# Fitting a nanobody to a strand edge and a helix face

A site that mixes exposed backbone with oily and charged side chains asks a binder to supply well-aimed hydrogen bonds, nonpolar cover and countercharges all at once. The UPF0250 protein CMP96_02780, from Gammaproteobacteria, poses this problem where the edge of a sheet meets a helix.

Target sequence: MQQPPTIEFPCEYPIKVIGIASTEFRQSVVRILKSFDERLSDQAIAVQPSAKGNYESIKVTLTATSESMLVKLFAELKTLPDLKMVL

Starting nanobody: QVQLVESGGGLVQPGGSLRLSCAASGSISSNSVRGWYRQAPGKQRELVAHILRDGLTDYADSVKGRFTISRDNAKNTVYLQMNSLKPEDTAVYYCNEVDAGLAGLVRFRGNGYGSWGQGTQVTVSS

Modelled complex:
Amino acid sequence: MQQPPTIEFPCEYPIKVIGIASTEFRQSVVRILKSFDERLSDQAIAVQPSAKGNYESIKVTLTATSESMLVKLFAELKTLPDLKMVL
Amino acid sequence: QVQLVESGGGLVQPGGSLRLSCAASGSISSNSVRGWYRQAPGKQRELVAHILRDGLTDYADSVKGRFTISRDNAKNTVYLQMNSLKPEDTAVYYCNEVDAGLAGLVRFRGNGYGSWGQGTQVTVSS
């Protein structure tokens, strides 16, 4: 089993947040993402619904400054009631 | 505590198919995700596909339309059907079980997040 290369910060992190599709969920996710990366624009955020429309995927590339930043971000996203996964 | 065992890897020609299996023993949390990652030599582990207990799936863009993740809850087993294989799919494939809210962190601390299998080699070459 090989070890991956060491990840150096800062780095680009393409985050994908999946949950139950709603305006409230999307707005909450975007608010949290922007609180961790203040330069994030709305045009950088891609939203893709699931095939049936029940779920949506919110995708953006963040600048990750540390592993602890990502842990805090994921912890905040995990508080959202409609969250399904954070990738 | 969960133990994961992968099987089904091998050598195939481009355009070929393989089906990977990941059998789990022990208790799996209801809020966890089962997934497949892959790692080529000298590269980071790449997210491939994930499936929740309720059947919600997600795929990396590079495999959408070619790979299908599925699960058999009675056998505690997750499958990855890989079709239209390309040389760039060559990697060691690992299955994982982790809290669904933390799944993205696994690429930073491989063995530090969730439970991992030992890996199965997939080689796509003529």
């Amino acid at each position: 089993m090989q070890q991956p290369p060491t990840i150096e910060f800062p780095c680009e992190y393409p985050i994908k947040v999946i949950g139950i599709a709603s305006t409230e969920f999307r707005q909450s996710v975007v608010r949290i993402l922007k609180s961790f990366d203040e330069r994030l624009s709305d045009q950088a955020i891609a939203v893709q619904p699931s095939a049936k429309g029940n779920y949506e995927s919110i995708k953006v590339t963040l600048t990750a400054t540390s592993e602890s930043m990502l842990v805090k971000l994921f912890a905040e996203l995990k508080t959202l009631p409609d969250l399904k996964m954070v990738l | 505590q969960v133990q994961l065992v992968e099987s089904g890897g091998g050598l195939v020609q481009p355009g070929g198919s393989l089906r990977l299996s990941c059998a789990a023993s022990g208790s799996i949390s209801s809020n966890s995700v089962r997934g497949w990652y892959r790692q080529a030599p000298g590269k980071q582990r790449e997210l491939v596909a994930h499936i929740l207990r309720d059947g919600l799936t997600d795929y990396a863009d590079s495999v959408k339309g070619r790979f299908t993740i599925s699960r058999d809850n009675a056998k505690n087993t997750v499958y990855l059907q890989m079709n239209s294989l390309k040389p760039e799919d060559t990697a060691v494939y690992y299955c994982n079980e982790v809290d669904a809210g933390l799944a993205g962190l696994v690429r930073f601390r491989g063995n530090g997040y969730g439970s991992w299998g030992q890996g199965t080699q997939v080689t796509v070459s003529s």

Every complex described here is a computed model, and every outcome is a prediction rather than a measurement. Numbering is sequential along each chain and follows no antibody scheme. Each step makes substitutions in the incumbent, the best nanobody so far.

At the outset, the binder's CDR2 loop lies against the sheet. Its CDR3 loop hydrogen-bonds to the backbone of target Val86 and reaches across to the helix.

## The charged rim and the nonpolar patch

Step 1 puts aspartate in place of Tyr59, tryptophan in place of Arg107 and threonine in place of Arg109. The old residues respectively make a backbone hydrogen bond to target Lys16, rest against Tyr13 and form a salt bridge with Glu67. The predicted loss is large, with no reliable pose. Removing the salt bridge may contribute.

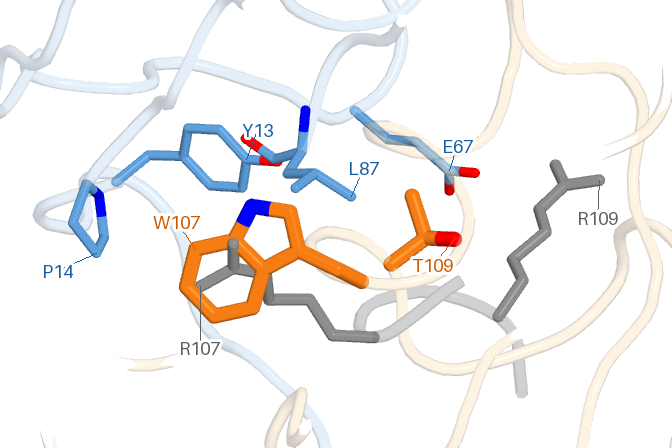
Threonine in place of Arg109 and tryptophan in place of Arg107, overlaid on the incumbent's pose, with old side chains gray, new ones orange and target residues, including Tyr13 and Glu67, blue. Throughout, dashed lines are the polar contacts of just the one model drawn; the discussion ignores those that don't recur across predictions.

Step 2 tries phenylalanine in place of Leu52, isoleucine in place of Leu105 and leucine in place of Phe108. Leu52 touches target Lys84 and Met85, while the other two cover a patch including target Tyr13, Leu70 and Phe74. Predicted binding is far weaker, and the binder's placement is uncertain. All three side chains stay nonpolar, so shape is the likely problem.

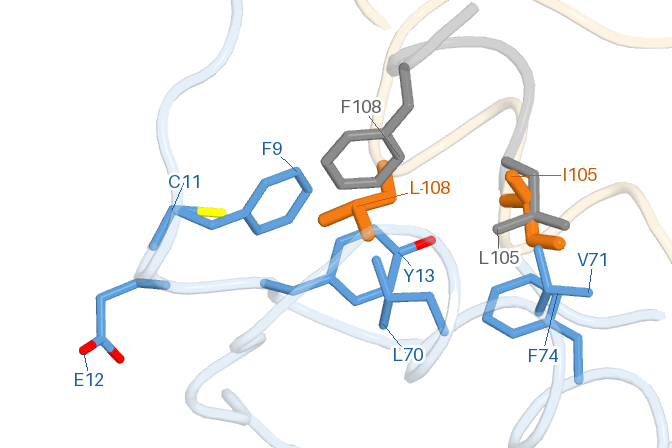
Leucine in place of Phe108 and isoleucine in place of Leu105, overlaid near target Tyr13, Leu70 and Phe74.

Step 3 brings arginine in place of Asp54, arginine in place of Gly101 and glutamine in place of Arg109. Asp54 and Arg109 pair with target Lys84 and Glu67, and Gly101 grazes target Phe74, Leu83 and Val86. The variant underperforms in silico. Both salt bridges vanish and Arg101 sits against the positive target Lys78, suggesting an electrostatic penalty.

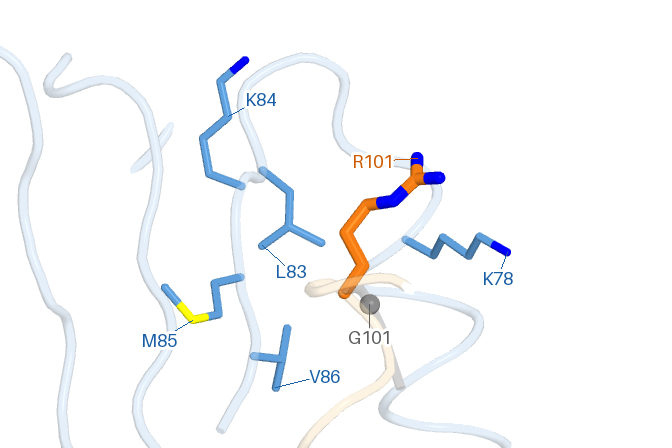
Arginine in place of Gly101, beside target Lys78 and Leu83.

## CDR3 along the strand edge

Step 4 puts proline in place of Val106, which has no lasting target contact. The modelled interface deteriorates. Proline finds no partner either, and framework contacts with target Met1 and Gln2 disappear, perhaps through a change in loop shape.

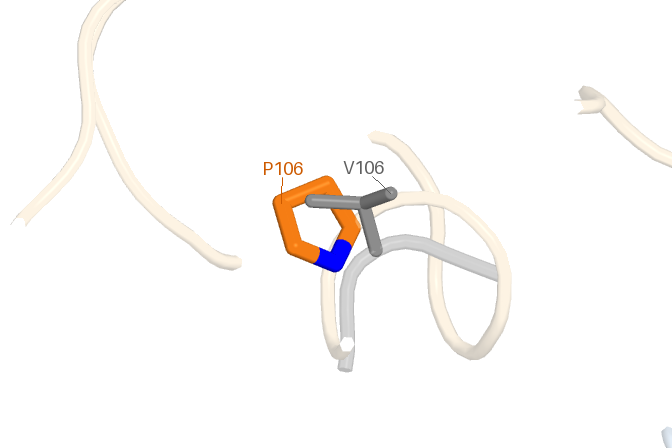
Proline in place of Val106, with no target residue close enough to draw.

Step 5 combines serine in place of Gly101, asparagine in place of Gly104 and lysine in place of Arg109. Gly101 only skims the target, Gly104's backbone bonds to target Tyr13 and Val86, and Arg109 pairs with target Glu67. A large predicted loss follows. Ser101 reaches target Lys78, Asn104 adds hydrogen bonds and packing, and Lys109 keeps the salt bridge, but framework contacts near the target's N-terminus are lost. Making room for asparagine may shift the binder.

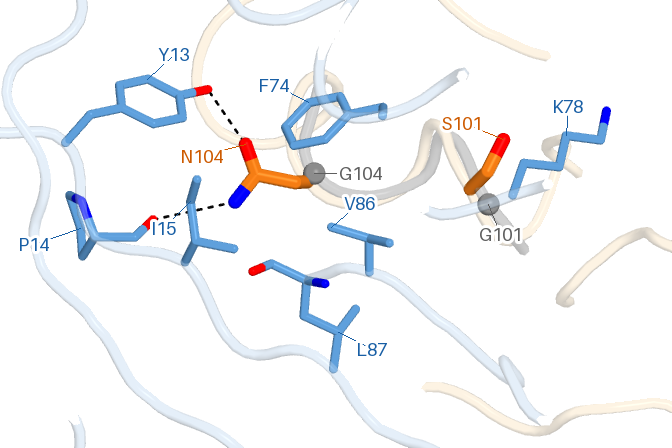
Asparagine in place of Gly104 and serine in place of Gly101, near target Tyr13, Lys78 and Val86.

Step 6 introduces lysine in place of Leu56, asparagine in place of Asp99 and tyrosine in place of Phe108. Their target partners include Lys84, Lys78 and Leu70, respectively. Predicted binding is much weaker, and no dependable pose emerges. Adding positive charge and removing negative charge beside lysines are plausible causes.

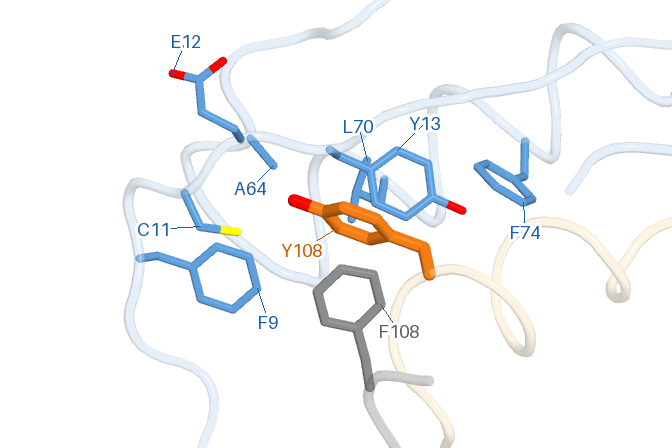
Tyrosine in place of Phe108, overlaid near target Phe9, Tyr13 and Leu70.

Step 7 uses alanine in place of Gly101, proline in place of Val106 and aspartate in place of Asn111. None of the old residues makes firm target contact. The variant outperforms the starting design in silico and becomes the incumbent. Ala101 rests against target Lys78, Pro106 still has no partner, and Asp111 grazes target Met1. Nearby, Leu102 gains contact with target Phe74, and Arg107 bonds to the backbone of target Pro14. Since proline alone loses ground, the gain probably depends on one or both of its companions.

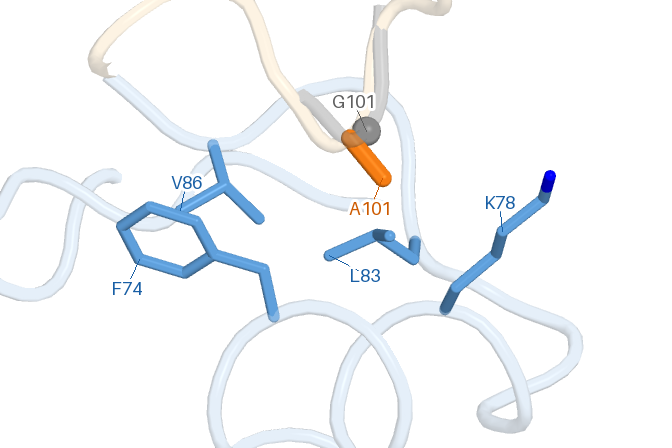
Alanine in place of Gly101, among target Phe74, Lys78, Leu83 and Val86.

Step 8 tests leucine in place of Phe108, lysine in place of Arg109 and alanine in place of Asp111. Phe108 touches target Ile7, Tyr13 and Leu70, while the other two only brush the target in this incumbent. Predicted binding is essentially unchanged, so the incumbent stays. Leu108 keeps target Ile7 and Tyr13, suggesting that a ring is dispensable here.

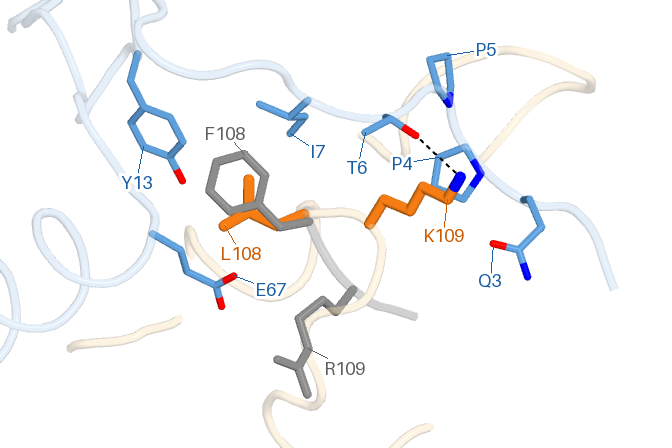
Leucine in place of Phe108 and lysine in place of Arg109, near target Pro4, Ile7 and Tyr13.

Step 9 sets methionine in place of Gly104, lysine in place of Arg107 and lysine in place of Arg109. Gly104 bonds to target Tyr13 and Val86, Arg107 bonds to target Tyr13 and Pro14, and Arg109 makes only glancing contact. The modelled interface deteriorates sharply, leaving no trustworthy pose. As with asparagine, a side chain at position 104 may be hard to accommodate.

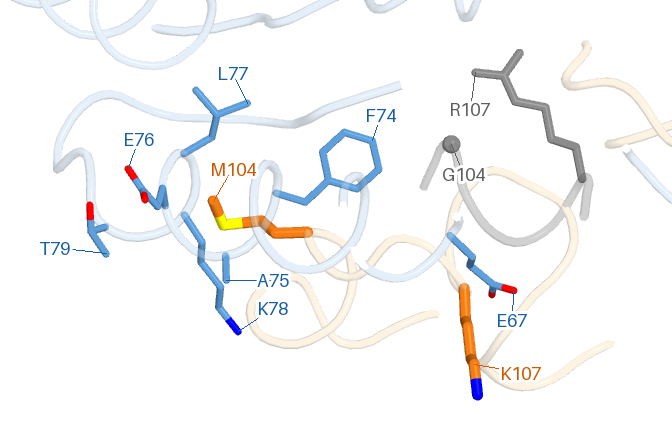
Methionine in place of Gly104 and lysine in place of Arg107, overlaid with target Glu67, Phe74 and Lys78.

Step 10 restores glycine in place of Ala101, which touches target Lys78. The predicted loss is large. Glycine merely skims the surrounding target residues, and this single substitution isolates alanine's value in the incumbent. Its methyl group probably fills a small gap, steadies the loop, or both.

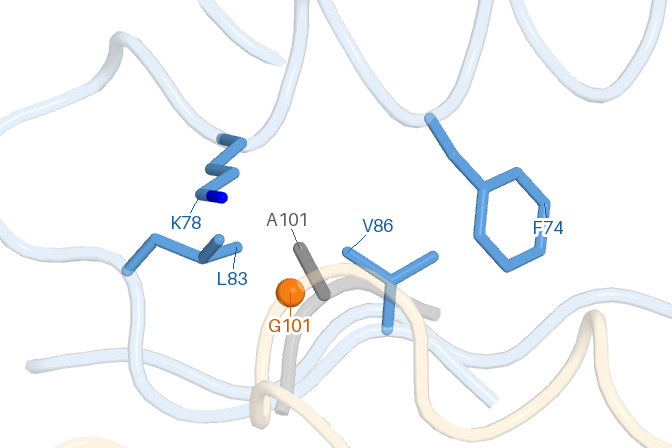
Glycine in place of Ala101, near target Phe74, Lys78 and Val86.

## Between the strand and the helix

Step 11 joins glycine in place of Ala101 with serine in place of Leu102 and tyrosine in place of Leu105. The alanine meets target Lys78, and both leucines touch target Phe74. The variant underperforms badly in silico and cannot be placed reliably. Losing alanine could explain this alone, so the other substitutions cannot be judged.

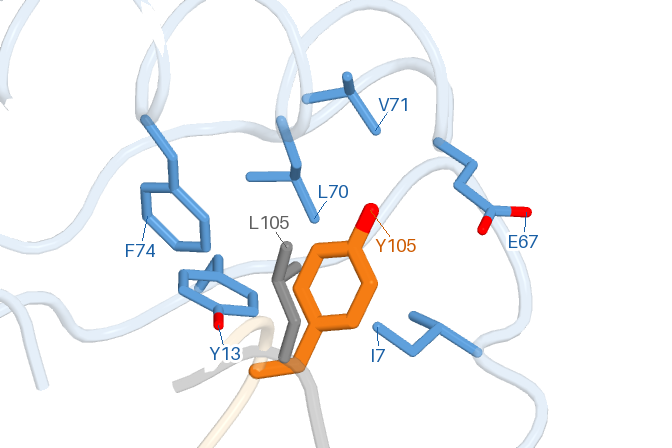
Tyrosine in place of Leu105, near target Leu70, Val71 and Phe74.

Step 12 puts valine in place of Thr57, leucine in place of Ala103 and methionine in place of Arg107. Thr57 grazes target Met85, Ala103 bonds to the backbone of target Val86, and Arg107 bonds to target Tyr13 and Pro14. Predicted binding is far weaker, with no clear pose. Leucine may crowd the strand, and methionine cannot reproduce arginine's hydrogen bonds.

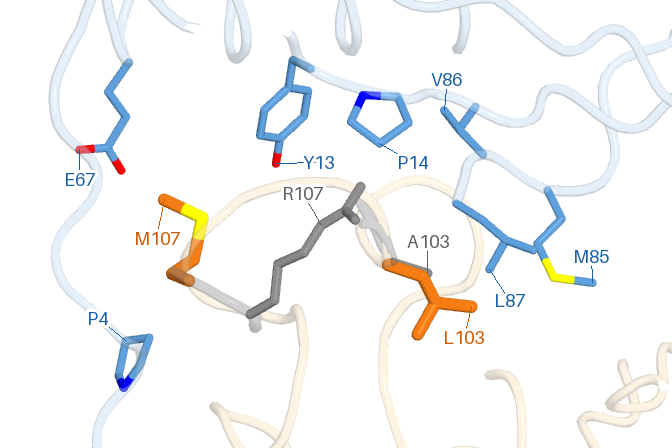
Leucine in place of Ala103 and methionine in place of Arg107, near target Tyr13, Pro14 and Val86.

Step 13 tries tyrosine in place of Leu102, which lies against target Phe74. The result is a predicted gain, and Tyr102 is carried forward. Its partner is unchanged, so the contacts alone do not explain the gain, though one aromatic ring may fit better against another.

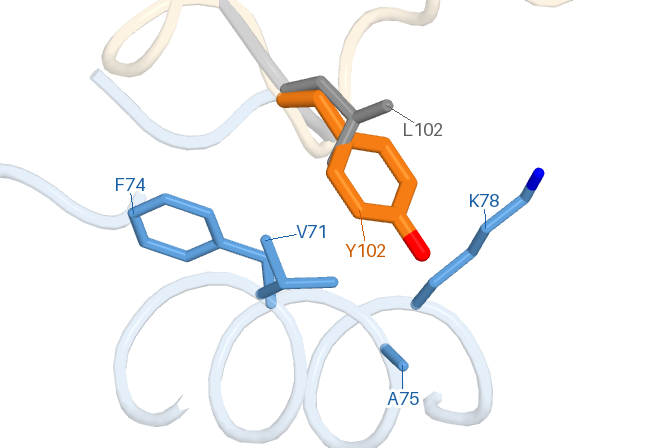
Tyrosine in place of Leu102, beside target Val71, Phe74, Ala75 and Lys78.

Step 14 brings isoleucine in place of Ala100, tryptophan in place of Gly110 and arginine in place of Tyr113. Ala100 touches target Met85 and bonds to target Val86, Gly110 brushes the target's N-terminus, and Tyr113 hydrogen-bonds to target Glu67. A large predicted loss results, without a convincing pose. One possibility is that branched isoleucine disturbs the backbone pairing.

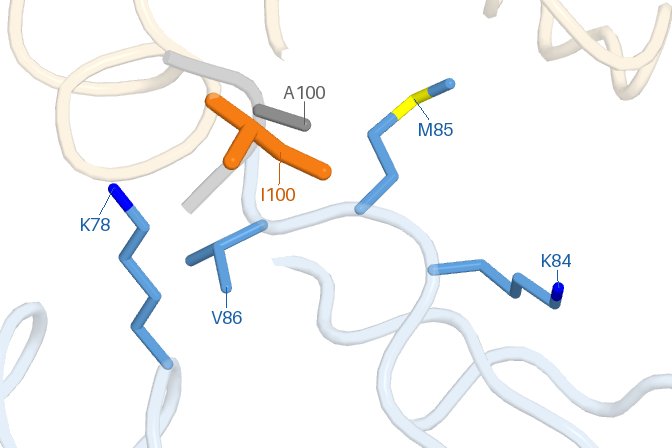
Isoleucine in place of Ala100, near target Lys84, Met85 and Val86.

## The flanks of the site

Step 15 combines valine in place of Leu52, tryptophan in place of Asp99 and leucine in place of Phe108. Their target partners include Lys84, Lys78 and Leu70, respectively. The modelled interface deteriorates greatly. Val52 loses target Lys84, Trp99 touches target Lys78 without a salt bridge, and Leu108 loses target Leu70. Because Leu108 is tolerated in step 8, the other two are likelier causes.

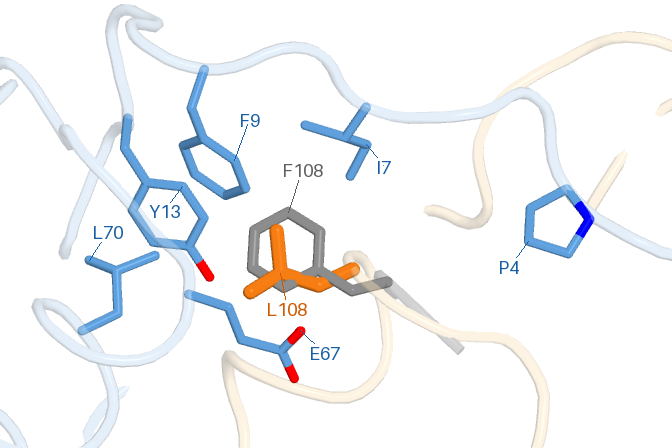
Leucine in place of Phe108, near target Ile7, Tyr13 and Leu70.

Step 16 sets isoleucine in place of Phe108, asparagine in place of Gly110 and alanine in place of Tyr113. Phe108 covers target Ile7, Tyr13 and Leu70, Gly110 skims the target's N-terminus, and Tyr113 bonds to target Glu67. Predicted binding is stronger, and all three substitutions join the incumbent. Ile108 meets target Ile7 and Glu67, Asn110 touches only lightly, and Ala113 has no partner. Tyr102 and Ala103 gain contact with target Ala75 and Leu87, so the loop may settle more snugly, though no single substitution can take the credit.

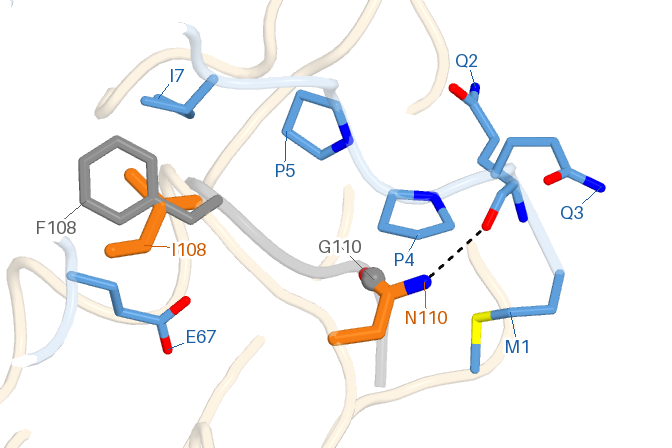
Isoleucine in place of Phe108 and asparagine in place of Gly110, near target Pro4, Ile7 and Glu67.

Step 17 tests glutamate in place of Asp58, leucine in place of Ala101 and glycine in place of Asn110. Asp58 pairs with target Lys16 and touches Ile18 and Leu87, Ala101 meets target Lys78, and Asn110 grazes the target's N-terminus. The variant underperforms severely in silico, and its pose is unresolved. The longer side chains at 58 and 101 may overfill their spaces.

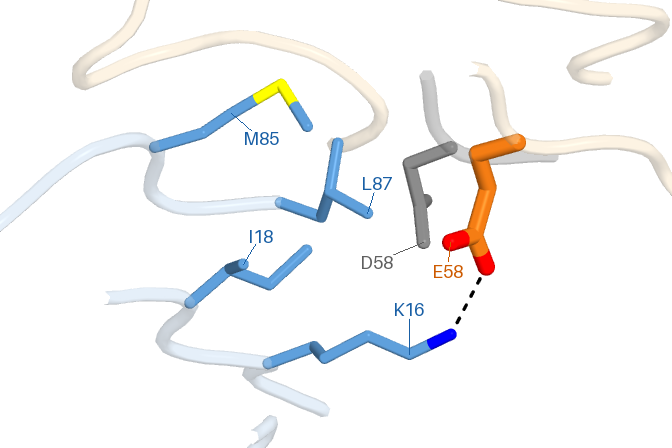
Glutamate in place of Asp58, near target Lys16, Ile18 and Leu87.

## The whole interface

The best design comes from step 16, and its predicted binding is far stronger than that of the starting nanobody. It carries Ala101, Pro106 and Asp111 from step 7, Tyr102 from step 13, and Ile108, Asn110 and Ala113 from step 16.

Final nanobody: QVQLVESGGGLVQPGGSLRLSCAASGSISSNSVRGWYRQAPGKQRELVAHILRDGLTDYADSVKGRFTISRDNAKNTVYLQMNSLKPEDTAVYYCNEVDAAYAGLPRIRNDGAGSWGQGTQVTVSS

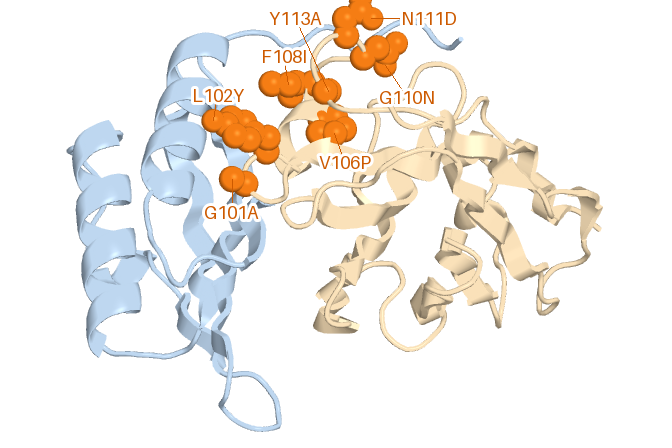
The final complex, with the target pale blue, the binder pale orange and side chains that differ from the start as orange spheres.

The predictions favor a binder whose small Ala100, Ala103 and Gly104 hydrogen-bond through their backbones to target Val86. The clearest preferences, each isolated by a single substitution, are alanine over glycine at 101 and tyrosine over leucine at 102, both facing the helix. Nonpolar cover comes from the binder's Leu52 and Leu56 on the sheet, Leu105 on target Phe74, and Ile108 on target Ile7.

Around this core, the favored model pairs binder Asp54, Asp58 and Asp99 with target Lys84, Lys16 and Lys78, and keeps Arg107 on target Tyr13 and Arg109 on target Glu67. With less certainty, since the evidence comes from combined substitutions, the predictions argue against adding bulk at 100, 101, 103 or 104, breaking the salt bridges, or placing positive charge beside the target's lysines.